Student: The target is bacterial 6-carboxy-5,6,7,8-tetrahydropterin synthase: MFEIKVIKYFKASHGLYNFQGEDEPIHEHHWRMEVVVTSEEVDVSGCAIDFHEVDQAIAEVIRPYEGKAFNDVEPFIEISPSAELIAKHFYNRLAPAFNKQHTALLSVTICEDDYHRATYFT

The starting nanobody, numbered sequentially, is: EVQLQASGGGLVQPGGSLRLSCAASGITVSDADMSWYRQAPGKQREVVATIFTSGLTIYQDSVEGRFTISRDMAKNTVYLQMNSLKPEDTAVYFCNALDVDGSGRYYWGQGTQVTVSS

Predicted starting complex, target first:
């Protein structure tokens, strides 16, 4: 069993809904996203996964939010864009790209800064 | 007003083929992330295939190699070509758009029933 981690950085802003009774003001983070994929095998070149295809899938699911407020794009128009719920959303959007016969999406981690991160896994 | 009109469902035997169509108005299909979802009785709605604005496609593992998502810019329509259909593909299929560069909203088409049985 192999474990592969891919890291992507992006800028986006957010504000939590109903935080201590009120909506939080919008503020920006330099987000770090960590995607962990497991693989049961490697190909004839010794590669467990095609990093180009992985990078493309990750870039596509981030693209609606990059340079914007999470709050302005579904599902975070209605769902509070906490690091926890962002991680869950990205996990669910990426699962079709990685849940294959011999590979599986293990986890997605969203770090809003050096001190605060949330991981979603099933 | 954004509208998505899904069609092309029906009854088919195992191993058969269907092509679903999603005609869009009020939104250009190349400016949105377009997806097909399906929902079987008693199950949660799940994404089957997505075509991103870039043209990159992603498929659920259970349909990869059998289903193909595509779009026709001239007709402003998204298709799902479904080949080698299996009973487990039986579901209501829904077209979805995420208006990435515009409203940031989801838009959903009406469901179209696909039934695969002998």
């Amino acid at each position: 069993m192999f474990e592969i981690k891919v890291i992507k950085y992006f800028k986006a802003s957010h504000g939590l809904y109903n935080f201590q009774g009120e909506d939080e003001p919008i503020h920006e983070h330099h987000w770090r996203m960590e995607v962990v994929v497991t693989s049961e095998e490697v190909d004839v070149s010794g590669c467990a996964i095609d990093f180009h295809e992985v990078d493309q899938a990750i870039a596509e699911v981030i693209r609606p939010y990059e340079g914007k407020a999470f709050n302005d794009v579904e599902p975070f128009i209605e769902i509070s864009p906490s690091a926890e719920l962002i991680a869950k959303h990205f996990y669910n959007r990426l699962a079709p790209a990685f849940n294959k016969q011999h590979t599986a999406l293990l986890s997605v981690t969203i770090c809003e800064d050096d001190y605060h991160r949330a991981t979603y896994f099933t | 007003e954004v509208q998505l009109q899904a069609s092309g469902g029906g009854l088919v035997q195992p191993g058969g083929s269907l092509r679903l169509s999603c005609a869009a108005s009020g939104i250009t299909v190349s400016d949105a992330d377009m997806s097909w979802y399906r929902q079987a009785p008693g199950k949660q709605r799940e994404v089957v295939a997505t075509i991103f604005t870039s043209g990159l496609t992603i498929y659920q593992d259970s349909v990869e190699g059998r289903f193909t998502i595509s779009r026709d810019m001239a007709k402003n329509t998204v298709y799902l070509q479904m080949n080698s259909l299996k009973p487990e593909d039986t579901a209501v299929y829904f077209c979805n758009a995420l208006d990435v560069d515009g409203s940031g909203r989801y838009y959903w088409g009406q469901g179209t029933q696909v039934t695969v049985s002998s």

Tutor: Every structure and binding outcome here is computed rather than measured.

Student: Is V100N/R105M a predicted gain, loss or neutral change for binding?

Tutor: A large loss, with no reliable pose. In the starting template's CDR3, Val100 touches target Pro64 and Lys68, while Arg105 rests on target Ile77. Either mutation could be responsible.

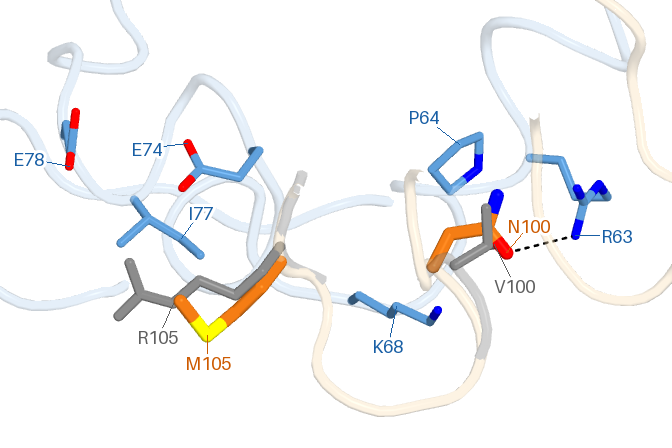
V100N/R105M near target Pro64, Lys68 and Ile77, with old side chains gray, new ones orange and target residues blue. Throughout, dashed lines are the polar contacts of just the one model drawn; only those that persist from model to model count as bonds in the text.

Student: Would you expect I58Y/Y106W to help the binder engage?

Tutor: No, it should hinder engagement. In CDR2, Ile58 only grazes target Pro96 and Ala97, whereas Tyr58 meets Ala97 and hydrogen-bonds to Ala57's backbone. CDR3's Trp106 keeps target Glu74 and adds Pro75. However, binder Thr53 loses its packing against target Arg63, so the larger rings may shift the fit.

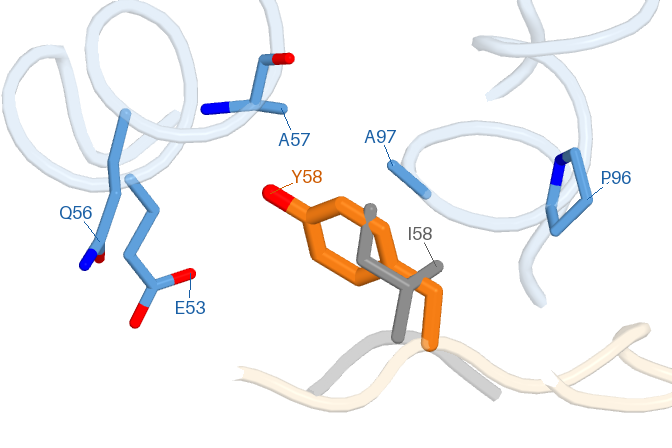
I58Y beside target Ala57, Pro96 and Ala97.

Student: Suppose V100E were present. Would this be a poorer binder?

Tutor: No, it is predicted to be about as good, so the template stays. Glutamate preserves valine's packing against target Pro64 and its backbone hydrogen bond to Lys68. Binder Asp101 swaps salt-bridge partners, from target Arg63 to Lys68.

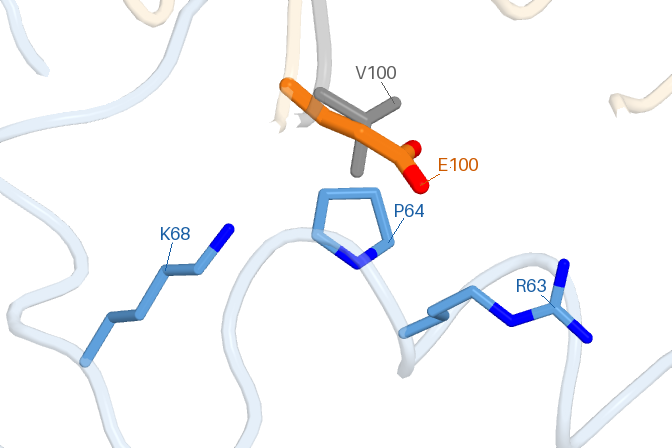
V100E with target Arg63, Pro64 and Lys68.

Student: Is T53N/G104V likely to harm binding?

Tutor: Yes, likely severely, as no convincing complex emerges. CDR2's Thr53 normally hydrogen-bonds to target Arg63, and CDR3's Gly104 pairs backbones with target Glu74. Valine may crowd that close approach, but the mutations' effects cannot be separated.

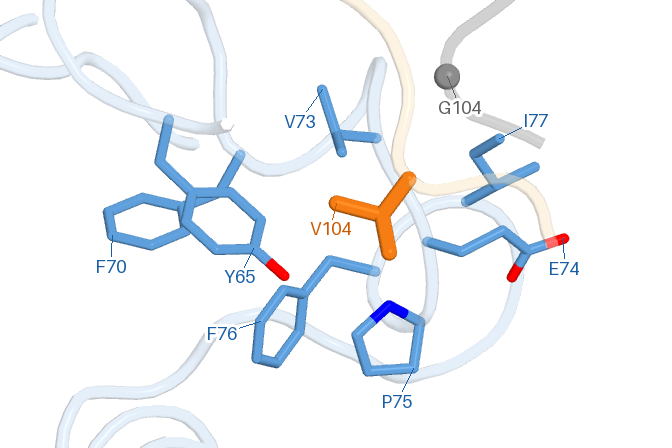
G104V laid onto the template's pose, near target Val73, Glu74 and Pro75.

Student: Does R105N strengthen binding?

Tutor: No, predicted binding gets much weaker, without a dependable pose. The binder's long arginine lies against target Ile77, near acidic Glu74 and Glu78. Asparagine probably lacks the reach and charge this patch needs.

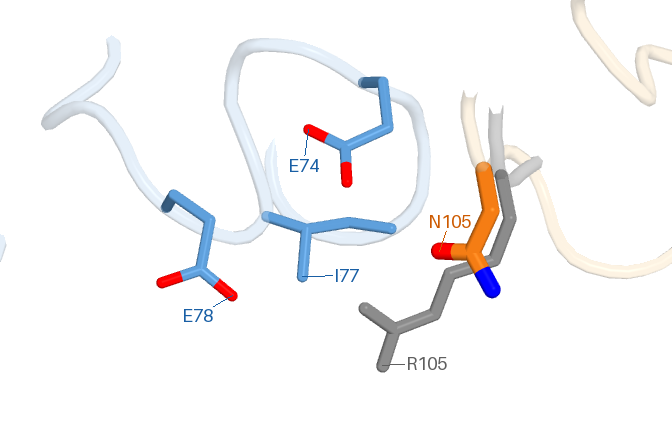
R105N near target Glu74, Ile77 and Glu78.

Student: Could F52K/I58Y give a tighter hold?

Tutor: No, the predicted hold is far looser and the placement uncertain. CDR2's Phe52 ordinarily lies against target Glu60. Lysine offers a complementary charge but removes the ring, though Tyr58 may share the blame.

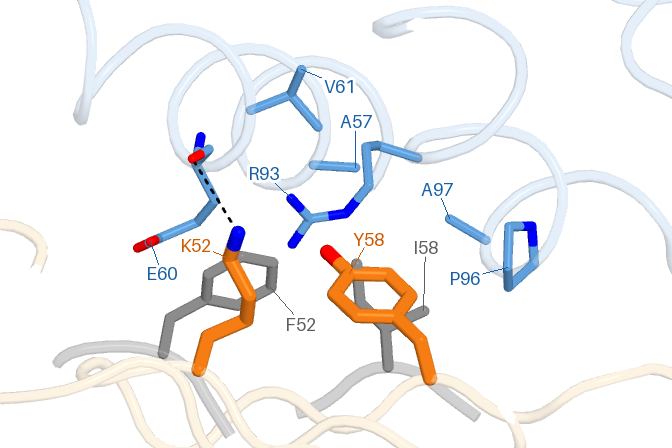
F52K/I58Y near target Glu60, Val61, Pro96 and Ala97.

Student: How would you label L98R: gain, loss or neutral?

Tutor: A predicted loss. CDR3's Leu98 sits against target Pro64. Arginine instead hydrogen-bonds to target Tyr65 and Glu74's backbone, but approaches the target's positive Arg93. The Glu74 backbone pairing also slips from binder Gly104 to Ser103. Repulsion and loop rearrangement may outweigh the new bonds.

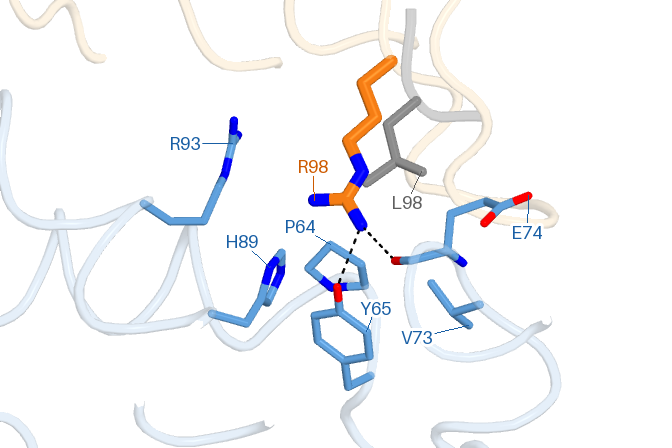
L98R among target Pro64, Tyr65, Glu74 and Arg93.

Student: Should S54N/I58V help engagement?

Tutor: No, it should hinder it greatly, leaving no trustworthy pose. CDR2's Ser54 hydrogen-bonds to target Glu60 in the template. Enlarging it could disturb that bond, while shortening Ile58 could remove its light touch on target Pro96 and Ala97.

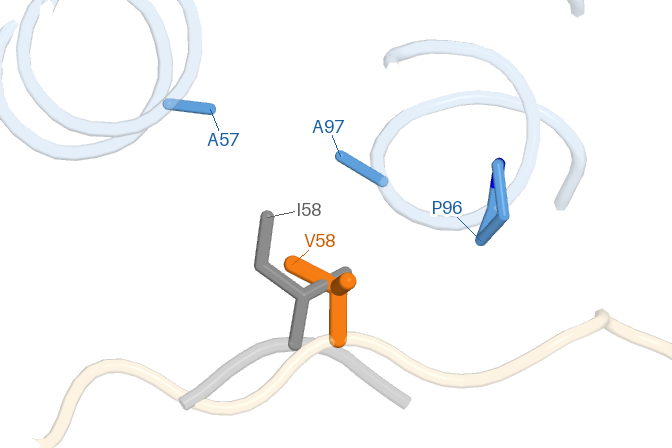
I58V facing target Ala57, Pro96 and Ala97.

Student: Would D101S make a poorer binder?

Tutor: No, predicted binding is about as before, and the template is unchanged. CDR3's Asp101 forms a salt bridge with target Arg63, while serine finds no lasting partner. That bridge appears dispensable.

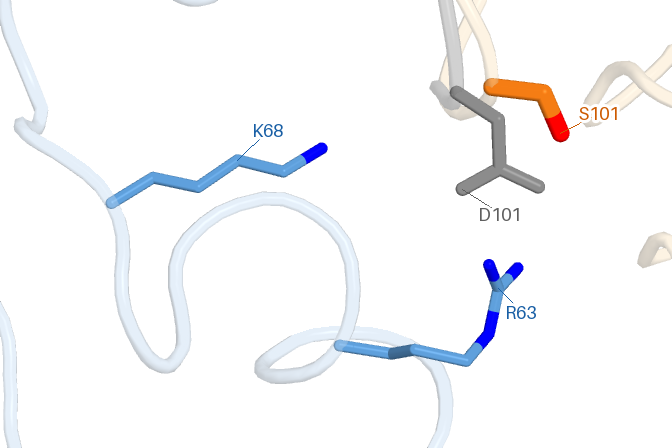
D101S near target Arg63 and Lys68.

Student: Is G104D likely to be harmful?

Tutor: Yes, likely very harmful, and the model cannot place the binder confidently. Glycine lacks a side chain and bends easily, which probably permits its backbone bond to target Glu74. Aspartate brings bulk and negative charge near target Asp72.

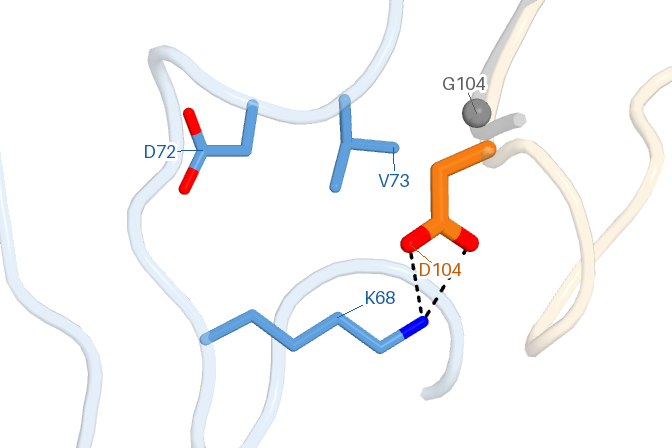
G104D beside target Lys68, Asp72 and Val73.

Student: Does T53V make binding stronger?

Tutor: No, predicted binding stays about the same, so the template keeps threonine. The similarly shaped valine still leans on target Arg63 but cannot make the hydroxyl's hydrogen bond, which therefore seems to add little.

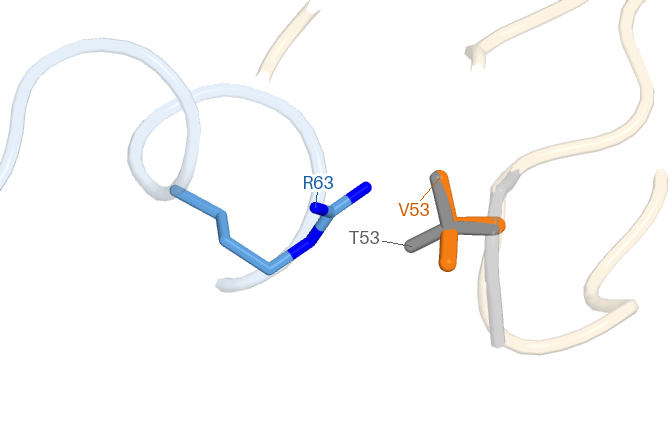
T53V beside target Arg63.

Student: Could S54N alone tighten the hold?

Tutor: No, a looser hold is predicted. Asparagine keeps the hydrogen bond to target Glu60 and adds packing there. Yet target Arg63 loses its salt bridge to binder Asp33 and its packing with binder Thr53, suggesting that the extra bulk displaces neighbors.

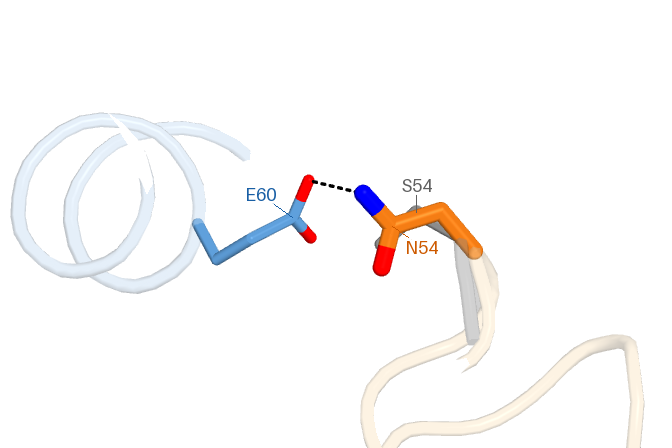
S54N beside target Glu60.

Student: Is T53I/L56N a gain, a loss or neutral?

Tutor: A predicted gain, and it becomes the template. Ile53 retains packing against target Arg63 without the hydrogen bond. CDR2's Asn56 keeps leucine's contact with target Gln56 and adds a hydrogen bond to Glu60. Binder Asp33 no longer sits close to that like-charged glutamate, and binder Leu98 gains target Val73. Neither mutation can take sole credit.

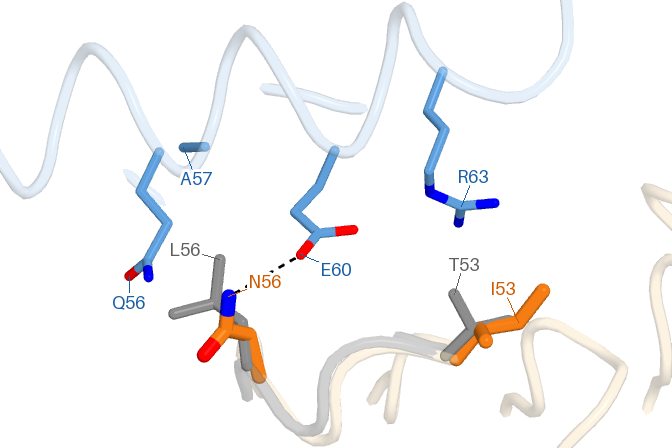
T53I/L56N with target Gln56, Glu60 and Arg63.

Student: Would you expect N56F to improve engagement?

Tutor: Yes, it should help, and the template takes it up. Phenylalanine gives up the hydrogen bond but spreads across Gln56, Ala57 and Glu60 on the target's helix. Covering this surface seems worth more than that polar link.

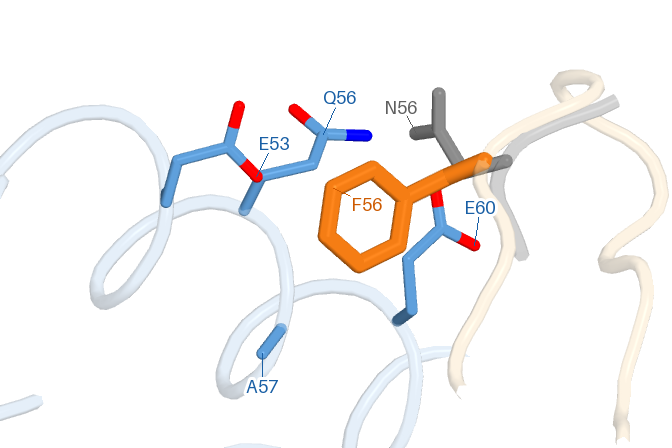
N56F by target Gln56, Ala57 and Glu60.

Student: With F52Q/Y106K, would binding be poorer?

Tutor: Yes, far poorer in the prediction, with no credible pose. The binder loses the aromatic rings resting on target Glu60 and Glu74. Flexible polar chains may replace them badly, although which mutation matters more is unclear.

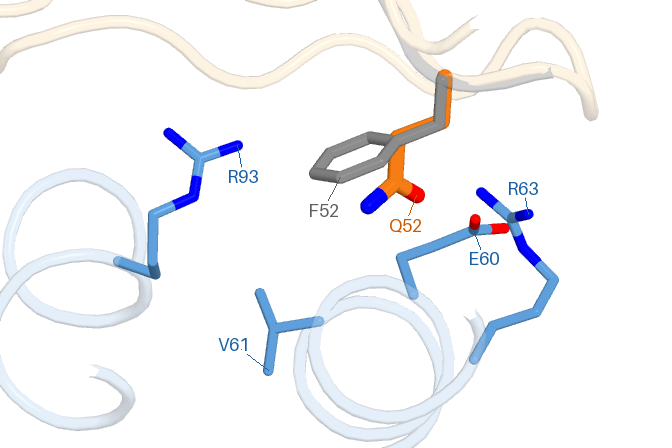
F52Q laid onto the template's pose, near target Glu60, Val61 and Arg93.

Student: Is V29I/Y106E likely to hurt?

Tutor: No, it is likely beneficial, and it joins the template. CDR1's residue 29 has no persistent target contact before or after. Glu106 lies against target Glu74 as tyrosine does, despite their like charges. Elsewhere, binder Asp33 gains a salt bridge to target Arg93, framework Val47 meets target Pro96, and binder Phe52 reaches target Val61. The benefit may be indirect, since the mutated residues' own contacts do not explain it.

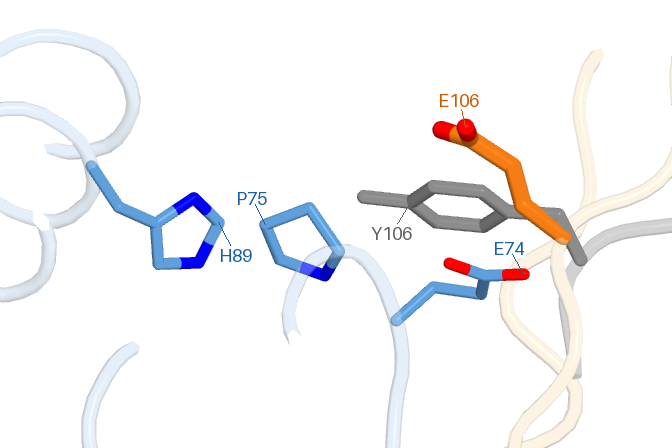
Y106E near target Glu74, Pro75 and His89.

Student: Does F52G strengthen binding?

Tutor: No, predicted binding gets much weaker. Phenylalanine covers target Glu60 and Val61, whereas glycine scarcely reaches Glu60. This lone mutation suggests that the ring supplies essential packing.

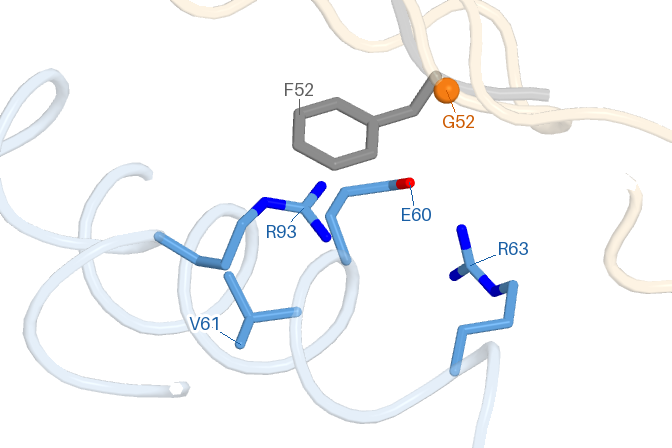
F52G facing target Glu60 and Val61.

Student: Could G104A give a firmer hold?

Tutor: No, the modelled hold is far looser. Alanine keeps the backbone bond to target Glu74 and touches Val73, but binder Leu98 loses Val73. Salt bridges from binder Asp33 to target Arg93 and binder Arg105 to target Glu74 also vanish, although binder Asp101 regains target Arg63. Even a methyl group seems to unsettle the fit.

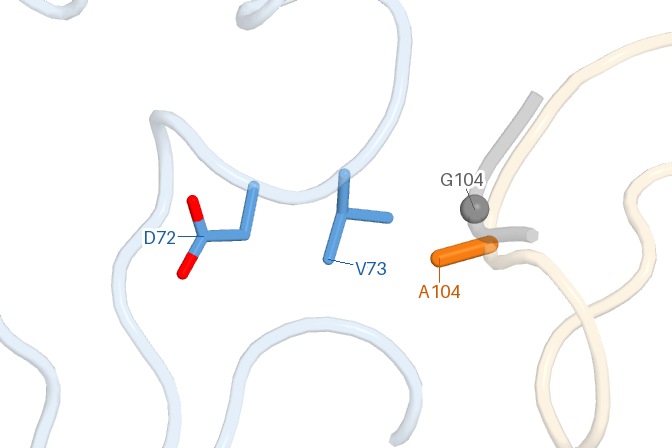
G104A beside target Asp72 and Val73.

Student: Which candidate is best overall?

Tutor: The template carrying V29I/T53I/L56F/Y106E. It has a confidently modelled interface and is predicted to bind far better than the start: EVQLQASGGGLVQPGGSLRLSCAASGITISDADMSWYRQAPGKQREVVATIFISGFTIYQDSVEGRFTISRDMAKNTVYLQMNSLKPEDTAVYFCNALDVDGSGREYWGQGTQVTVSS

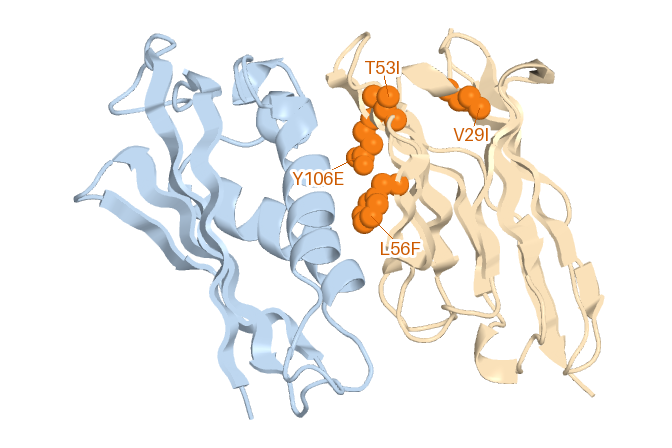
The final complex, with the target pale blue, the binder pale orange and side chains differing from the start as orange spheres.

Student: What does this target want from a binder?

Tutor: The predictions favor aromatic rings at binder positions 52 and 56, covering the target helix from Gln56 to Val61, with a small serine at 54 bonding to Glu60. In CDR3 they favor leucine at 98 against target Pro64 and Val73, glycine at 104 pairing with Glu74's backbone, and arginine at 105 lying on Ile77 and bridging to Glu74 and Glu78.

Around these, binder Asp33 and Glu64 pair with target Arg93 and Lys100 respectively, and binder Val47 and Ile58 touch target Pro96. Binder positions 53, 100, 101 and 106 appear more tolerant. The predictions argue against stripping the ring from 52, enlarging 54, putting positive charge at 98, shortening 105 or adding a side chain at 104.